# Swapping side chains in a minibinder for a bacterial Sel1 repeat family protein

The target is a Sel1 repeat family protein from bacteria.

Target sequence: MSIINSLTKRSTLDAAIKQIGKARKSEAGLAEQLYKGAYQGFAKVISDNLTISQALYYWGFGLLHQAEQQDPEQAIATLEDAVSKFSFCLLIAPHYLGAAIDGGVAYMTLARLSTTEAKPRLYSKAEQFFETAGEIQKGSAAYNLACIYALKGDETACLNALTLARQTGSLPDEPVILQDSDLASIIETDWFKQFIADLHTQPAVAASTKTEAVDIDYEPKMKLKKSEDFDYYSK

Starting binder sequence: MPFKEVVKRLGINDSDAREFLISLAYAHFASPDQRDEVIKKYGLTPEEFEELLSDIRKELDKNGNKMTVDSIYKVLME

Modelled complex:
Amino acid sequence: MSIINSLTKRSTLDAAIKQIGKARKSEAGLAEQLYKGAYQGFAKVISDNLTISQALYYWGFGLLHQAEQQDPEQAIATLEDAVSKFSFCLLIAPHYLGAAIDGGVAYMTLARLSTTEAKPRLYSKAEQFFETAGEIQKGSAAYNLACIYALKGDETACLNALTLARQTGSLPDEPVILQDSDLASIIETDWFKQFIADLHTQPAVAASTKTEAVDIDYEPKMKLKKSEDFDYYSK
Amino acid sequence: MPFKEVVKRLGINDSDAREFLISLAYAHFASPDQRDEVIKKYGLTPEEFEELLSDIRKELDKNGNKMTVDSIYKVLME
Repeated sequence: MSIINSLTKRSTLDAAIKQIGKARKSEAGLAEQLYKGAYQGFAKVISDNLTISQALYYWGFGLLHQAEQQDPEQAIATLEDAVSKFSFCLLIAPHYLGAAIDGGVAYMTLARLSTTEAKPRLYSKAEQFFETAGEIQKGSAAYNLACIYALKGDETACLNALTLARQTGSLPDEPVILQDSDLASIIETDWFKQFIADLHTQPAVAASTKTEAVDIDYEPKMKLKKSEDFDYYSK
Repeated sequence: MPFKEVVKRLGINDSDAREFLISLAYAHFASPDQRDEVIKKYGLTPEEFEELLSDIRKELDKNGNKMTVDSIYKVLME
């Protein structure tokens, strides 16, 4: 592979990533065309070992966001394609944090669109992705795991995951937590109310190490979101 | 056709067989022209290509997303 070909593939990858960003800000008809063009760009650069994992990740990222604009039947097919991209990304690059997080989010979204009978298997798949994220970076998907455990009715695991998210500085802001529909089944429990109260009286354990800067620097990752670590879109 | 039998047919060493596995993963997502180039490079039929990818997907499904190229390769070469 010549150096010139590698630079051209990098440029094509960067253009496709920008197209995803533009598609996310566009109306449905134009967005569909921009997504399609971006995916064709990813397919062109996937042959290069230097770009393959990033191409797979951003392809899955585009699919995940595109599904938000689609009818449920289309969204299911698009999300199945997204989890495939994230799975192959992790096969090539086992420590690709964004693919671990967003693969789990894709499975959570699939579960929400699926029959009650299908949800447990899909939650289990999402859990596997989020556990991989935690192995890459401790606590990185702990809040996402807490949401799964609340949806599964496992209150002990939910509290353990919320506690880990607090300890690692990855808890979302309190209003986001209190408004999260995934936590609806546990929001009125005594233990959850105590967890929230403890945030008010003991922010110091995690927050005193972060006191001067944490809320300025910390973006709530996921609760509802895809990874932002390669995120040109945070703008 | 099993991945091991294709590797045997190709007569390639472990290092090249791992590269082949990676090439299959990328060819699955590549443009039609790039996919055809990889299929041709390894002397595959389209049917063989799809069967090989089906086997890789099965291993990913069994073991979740914690599989590596090395671990999938070892399973496929059993």

All structures and binding effects described here were computed, and none was measured.

## Phe29 to Tyr and Asn65 to Asp

The first variant changed the binder's Phe29, in helix 2, to Tyr and its loop residue Asn65 to Asp. Neither had known contacts, because the starting design could not be placed reliably on the target. The predicted effect was negative. The variant's placement was also uncertain, leaving no structural explanation and no way to separate the swaps.

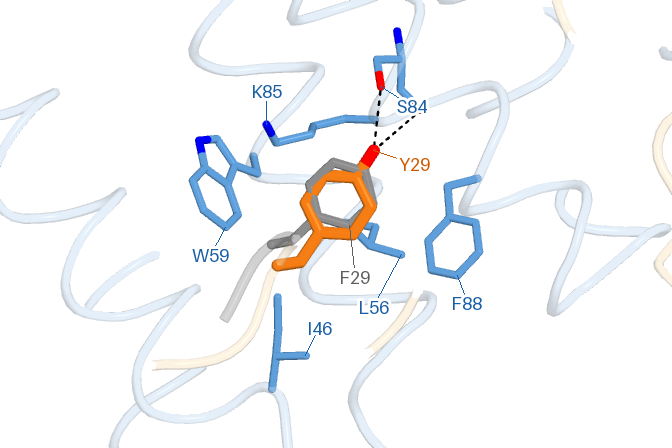
Phe29 to Tyr near the target's Ile46, Trp59 and Phe88, with the old side chain in gray, the new one in orange and target residues in blue. Dashes in these pictures mark polar contacts in a single prediction; a bond that most other predictions lack is treated as absent in the text.

## Val69 to Leu

Val69, in the binder's helix 5 and likewise without an established partner, became the slightly larger Leu. Computed binding was about the same. The docking remained unsettled, and the starting design stayed the parent sequence.

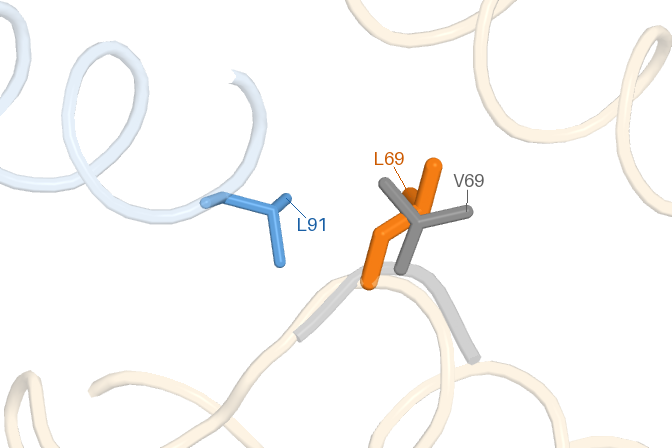
Val69 to Leu beside the target's Leu91.

## Glu19 to Gln

In helix 2 of the binder, Glu19, with no assignable contacts, was swapped for Gln, which has a similar shape but no charge. This variant was predicted to bind better and became the parent sequence. It took a definite position on the target, with Gln19 grazing the target's Ser47. The next target residue is Asp48, so removing a negative charge may have eased repulsion there.

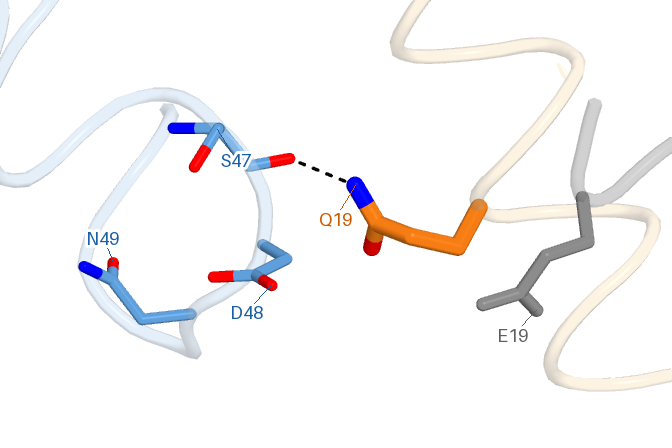
Glu19 to Gln with the target's Ser47, Asp48 and Asn49.

## Asn65 to Gln and Val69 to Tyr

Two binder swaps came together, Asn65 to Gln and Val69 to Tyr. Asn65 had rested against the target's Phe129, while Val69 lay on the target's Leu91 and Ile92 and made a backbone-to-backbone hydrogen bond with Leu91. Computed binding went down sharply, and the docking became unreliable. A tyrosine ring may be too bulky so near the target's backbone, but either swap could be responsible.

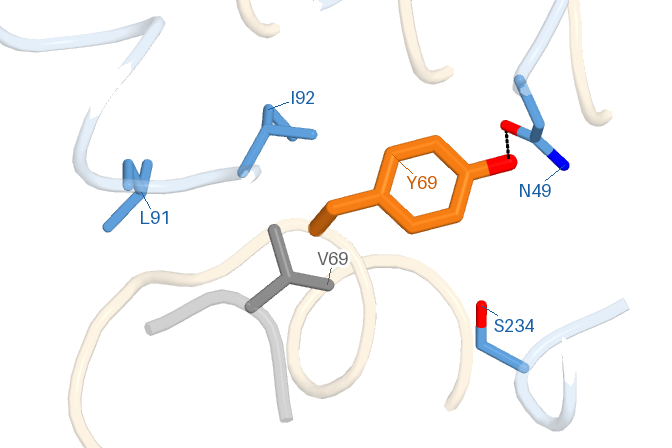
Val69 to Tyr near the target's Asn49, Leu91 and Ile92.

## Thr68 to Val

The binder's Thr68, a loop residue touching the target's Pro94, became Val. The effect was computed to be strongly unfavorable, and no dependable placement remained. Valine is nearly threonine's shape, with a methyl in place of the hydroxyl. That hydroxyl may help organize the binder just before helix 5, although the contacts do not show this.

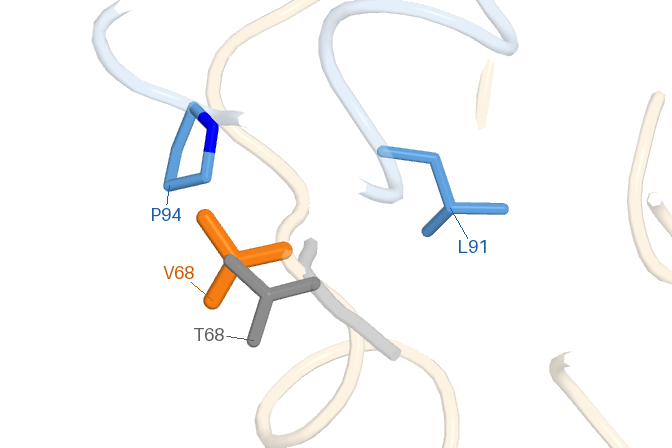
Thr68 to Val beside the target's Leu91 and Pro94.

## Asn65 to Phe

Here the binder's Asn65, which lay against the target's Phe129, was changed to Phe. The variant was inferior by the score. Yet the new ring reached the target's Leu90, Gln128, Phe129 and Thr132, and the binder's Phe29 gained contact with the target's Lys85. These additions do not explain the decline, a reminder that a wider footprint need not improve a prediction.

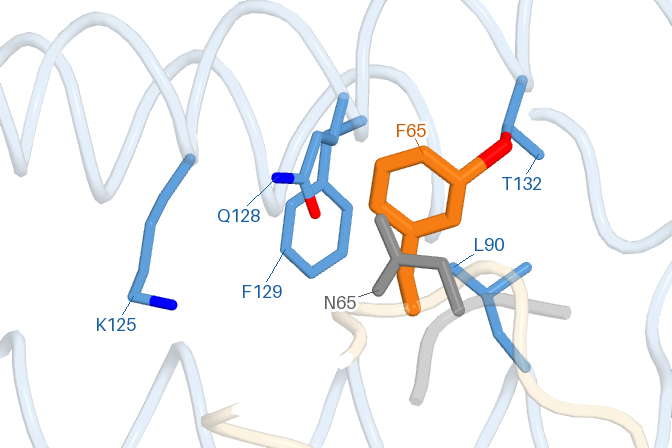
Asn65 to Phe among the target's Leu90, Gln128, Phe129 and Thr132.

## Gln34 to Glu

Gln34, in the binder's helix 3, only brushed the target's Ala43. With Glu in its place, the design was predicted to bind much worse and lost its defined position. So light a contact hardly accounts for this. Possibly the site needs the amide, which can donate a hydrogen bond where a carboxylate cannot.

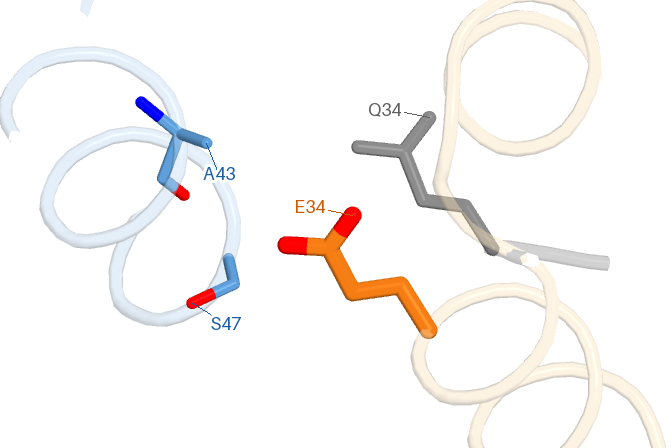
Gln34 to Glu near the target's Ala43 and Ser47.

## Phe29 to Met

The binder's Phe29, whose ring sat against the target's Ser84 and Phe88, was swapped for Met. Computed binding went down, and the complex could no longer be modelled with confidence. Methionine is hydrophobic too, but its flexible chain probably fits this surface less well than a flat, nonpolar ring.

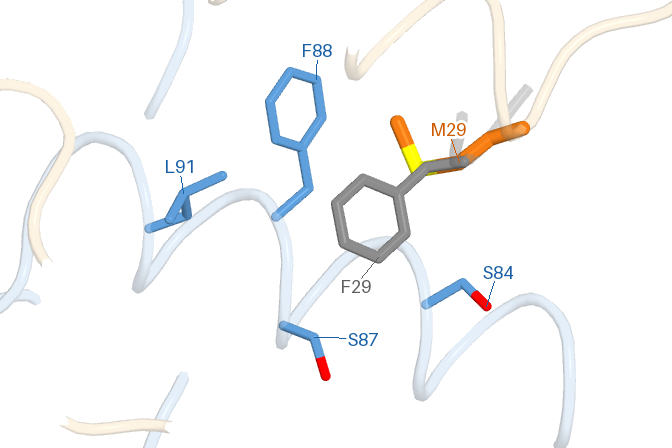
Phe29 to Met near the target's Ser84 and Phe88, with the variant laid onto the parent's pose.

## Gln19 to Arg and Lys41 to Asp

This variant combined Gln19 to Arg with Lys41 to Asp. The binder's Gln19 had lightly touched the target's Ser47, and Lys41, in helix 3, had no consistent target partner. The predicted effect was strongly negative, with no reliable docking. Arginine might be too long for the site, or aspartate might weaken the helix, but the pair cannot tell us which.

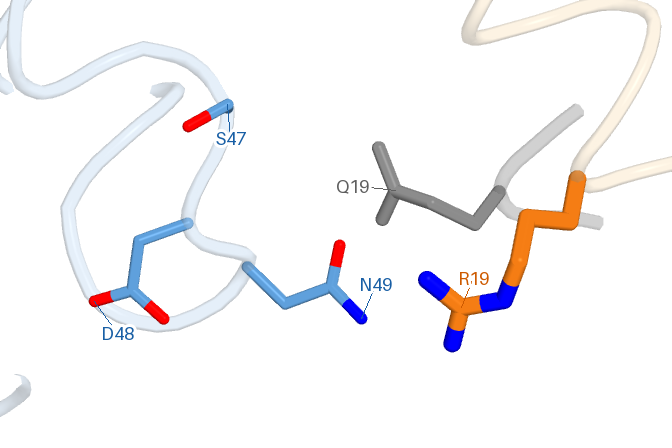
Gln19 to Arg with the target's Ser47, Asp48 and Asn49.

## Phe29 to Tyr

The binder's Phe29 to Tyr was now tried alone, in the parent carrying Gln19, where the ring met the target's Ser84 and Phe88. The variant was far inferior by the score, and its placement was uncertain. Tyrosine adds only a hydroxyl, which may have lacked room or a hydrogen-bond partner. Together with the Met result, this suggests a need for a ring that is both flat and wholly nonpolar.

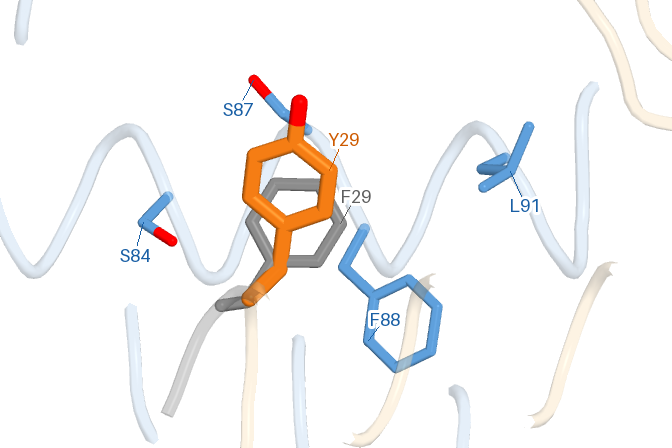
Phe29 to Tyr beside the target's Ser84, Ser87, Phe88 and Leu91.

## Leu60 to Trp

Leu60, in the binder's helix 4, leaned on the target's Leu91 and was changed to Trp. Computed binding fell steeply. No clear docking survived, perhaps because the large indole could not fit a space suited to two leucines.

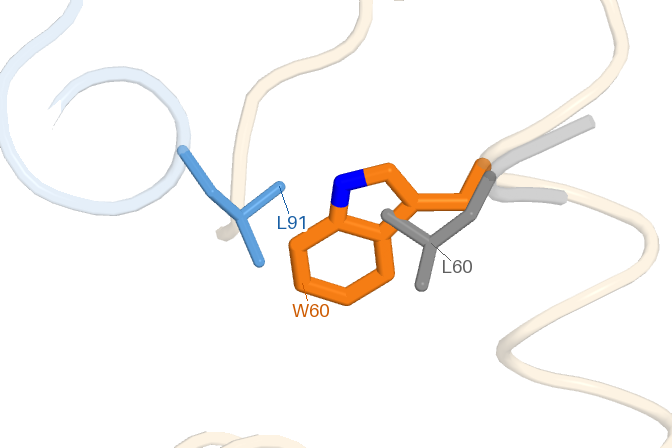
Leu60 to Trp by the target's Leu91, with the variant laid onto the parent's pose.

## Tyr26 to Leu

The binder's Tyr26, in helix 2 and in contact with the target's Ile46 and Phe88, became Leu. The swap was computed to be unfavorable, and the binder's position grew doubtful. Leucine may have given up the ring's contacts while remaining too bulky to let the helix settle another way.

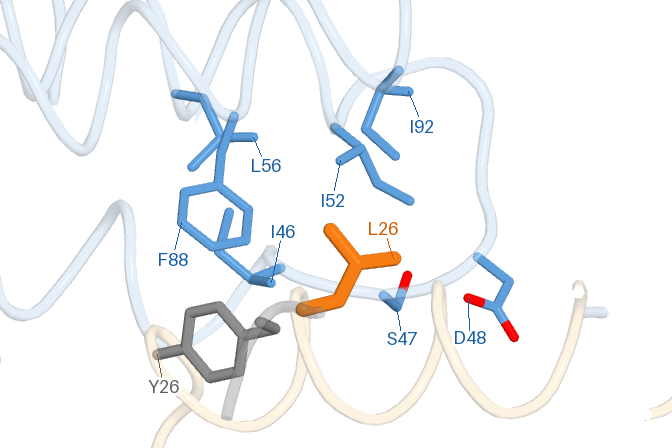
Tyr26 to Leu near the target's Ile46, Ile52 and Phe88.

## Tyr26 to Ala and Asn65 to Pro

Tyr26 to Ala was paired with Asn65 to Pro. In the parent binder, Tyr26 lay against the target's Ile46 and Phe88, and Asn65 against its Phe129. The variant was predicted to bind much better and became the parent sequence, with Gln19 retained.

The binder shifted on the target. Ala26 skimmed the target's Ile46, Ser47 and Ile52, and Pro65 sat against Gln128 and Phe129. The binder's Gln19 gained a hydrogen bond to Asn49, its His28 reached Phe88 and its Phe29 reached Ile46, while its Ile22 lost its hold on Ile92. Alanine may have let helix 2 reseat, and proline may have stiffened the loop, but neither swap was tested alone.

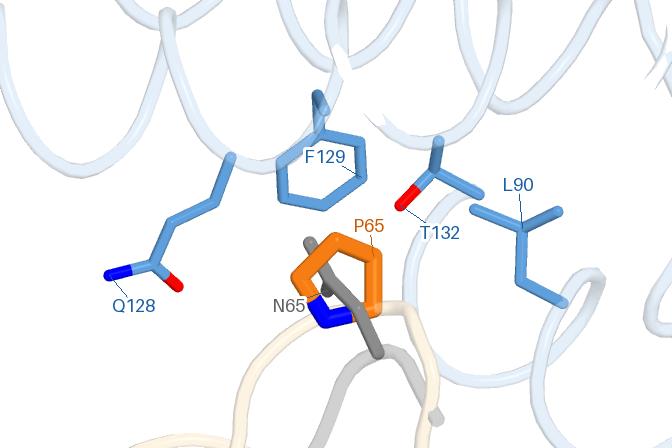
Asn65 to Pro with the target's Leu90, Gln128, Phe129 and Thr132.

## Glu51 to Lys

Glu51, in the binder's helix 4, had no lasting contact with the target and was swapped for Lys. Computed binding was essentially unchanged, and the parent was kept. Lys51 found no steady partner either, which probably explains why reversing the charge mattered so little.

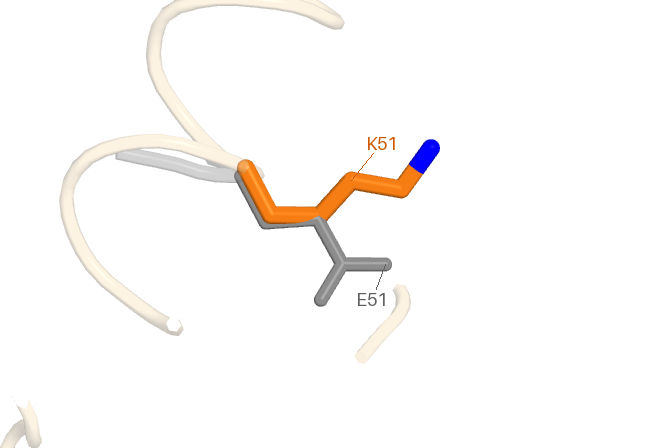
Glu51 to Lys, with no target residue close enough to be drawn.

## Lys62 to Glu and Thr68 to Val

The binder's Lys62, a helix 4 residue with no regular target partner, became Glu, and its Thr68, which rested on the target's Pro94, became Val. The predicted effect was strongly negative.

The binder moved, leaving Glu62 in faint contact with the target's Arg121 and Gln128, and Val68 with its Leu91. The binder's Arg18 gained a hydrogen bond to the Ile92 backbone, and its Ile22 settled against Asn49 and Ile52. However, its Ser31 lost a backbone hydrogen bond with Ala43, and its Gln34 lost both side-chain contact and a hydrogen bond with Lys44. Val68 is a plausible culprit given its earlier result alone, though Glu62 may have contributed.

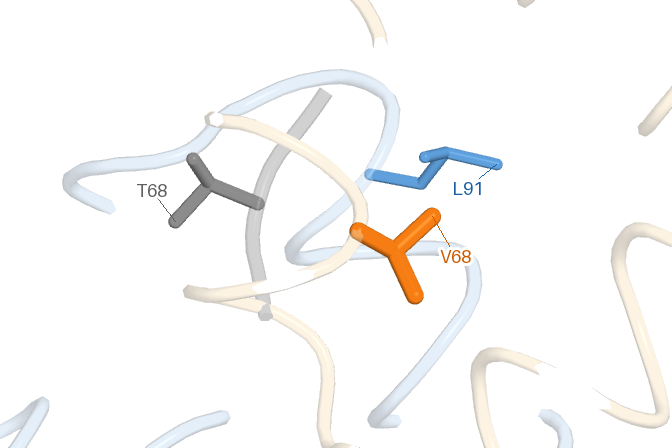
Thr68 to Val near the target's Leu91, with the old binder laid onto the new pose.

## Ile22 to Ser

Ile22, in the binder's helix 2, just reached the target's Asn49 and Ile52 and was changed to Ser. Computed binding dropped a long way. Ser22 grazed the target's Ile92, and the binder's Ala26 moved into firmer contact with Ile52. These small changes explain little, though isoleucine may supply hydrophobic bulk that supports the helix or shields the interface.

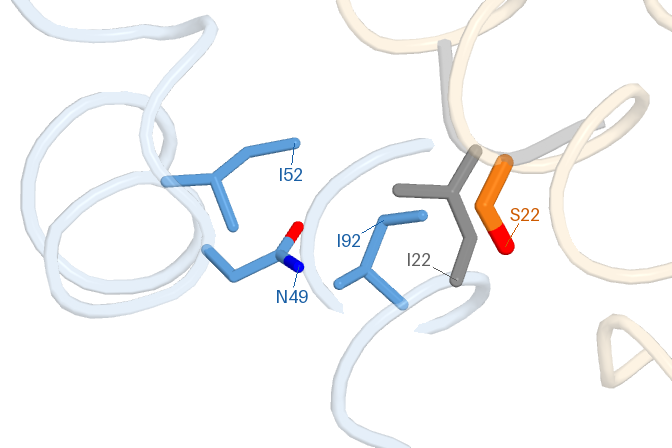
Ile22 to Ser with the target's Asn49, Ile52 and Ile92.

## Ala26 to Lys

The binder's Ala26, in glancing contact with the target's Ile46, Ser47 and Ile52, was swapped for Lys. The result was far inferior by the score. Lys26 hydrogen-bonded to the target's Asn49 and lay along Ile52, but the binder's Gln19 lost its own bond to Asn49. The binder's Gln34 also came away from Lys44, and its Thr68 from Pro94. The long, charged side chain seems to have gained local contacts by disturbing the wider fit.

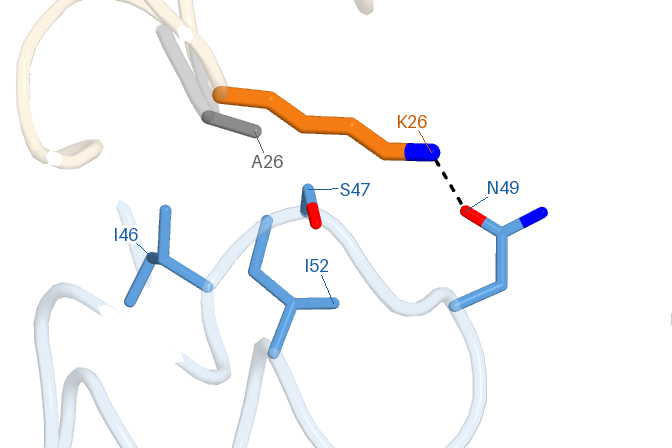
Ala26 to Lys among the target's Ile46, Ser47, Asn49 and Ile52.

## Ala30 to Phe and Thr68 to Ile

Two binder loop residues changed, Ala30 to Phe and Thr68 to Ile. Ala30 had brushed the target's Ala43 and Ile46, and Thr68 had touched its Pro94. The pair was computed to be strongly unfavorable, and no trustworthy docking emerged. Phe30 may have crowded the target, while Ile68, like valine, lacks the hydroxyl. Their effects cannot be separated.

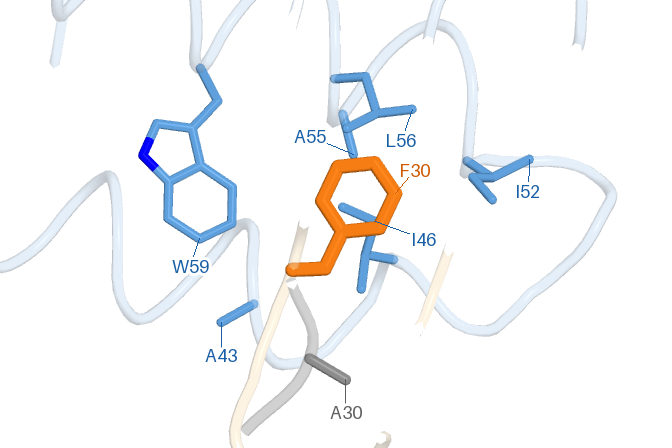
Ala30 to Phe near the target's Ala43, Ile46 and Trp59, with the variant laid onto the parent's pose.

## What this target wants from a binder

The best design carried Glu19 to Gln, Tyr26 to Ala and Asn65 to Pro. It was predicted to bind far better than the start, with a confidently modelled interface.

Final binder sequence: MPFKEVVKRLGINDSDARQFLISLAAAHFASPDQRDEVIKKYGLTPEEFEELLSDIRKELDKNGPKMTVDSIYKVLME

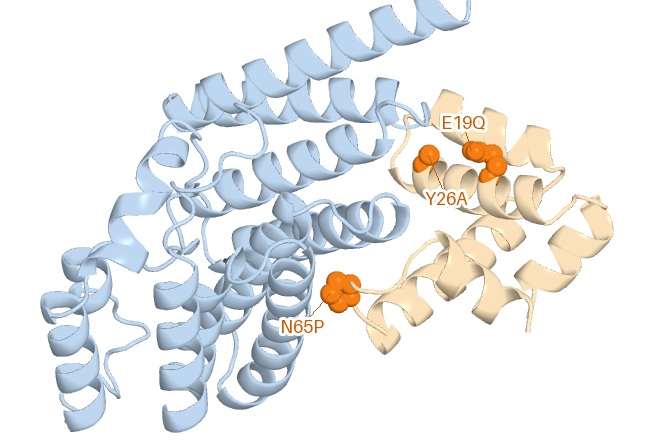
The final complex, with the target in pale blue, the binder in pale orange and side chains that differ from the start as orange spheres.

The predictions favor a hydrophobic center built around the target's Phe88 and Leu91. The binder's Phe29 met Ile46, Leu56, Trp59, Lys85 and Phe88, and its Ala25, His28, Ile56, Arg57 and Leu60 also touched Phe88. Its Leu60, Val69 and Ile72 covered Leu91, with Val69 adding a backbone hydrogen bond. In earlier parents, Phe was preferred to Met or Tyr at position 29, and Leu to Trp at 60.

Around that center, the models favor neutral amides at binder positions 19 and 34, which hydrogen-bonded to the target's Asn49 and the backbone of its Lys44. The binder's Ser31 paired its backbone with that of Ala43. Its Asp61 formed salt bridges with Arg121 and Lys125, and its Lys66 with Glu135, although these three binder positions were never varied.

The predictions also favor a small Ala26 together with a rigid Pro65, hydrophobic Ile at 22, and Thr at 68 beside the target's Pro94. They argue against negative charge at binder positions 19 and 34, Leu or Lys at 26, Phe at 65, Ser at 22 and loss of the hydroxyl at 68. Enlarging a side chain to reach more of this target never improved computed binding, even when it made new contacts.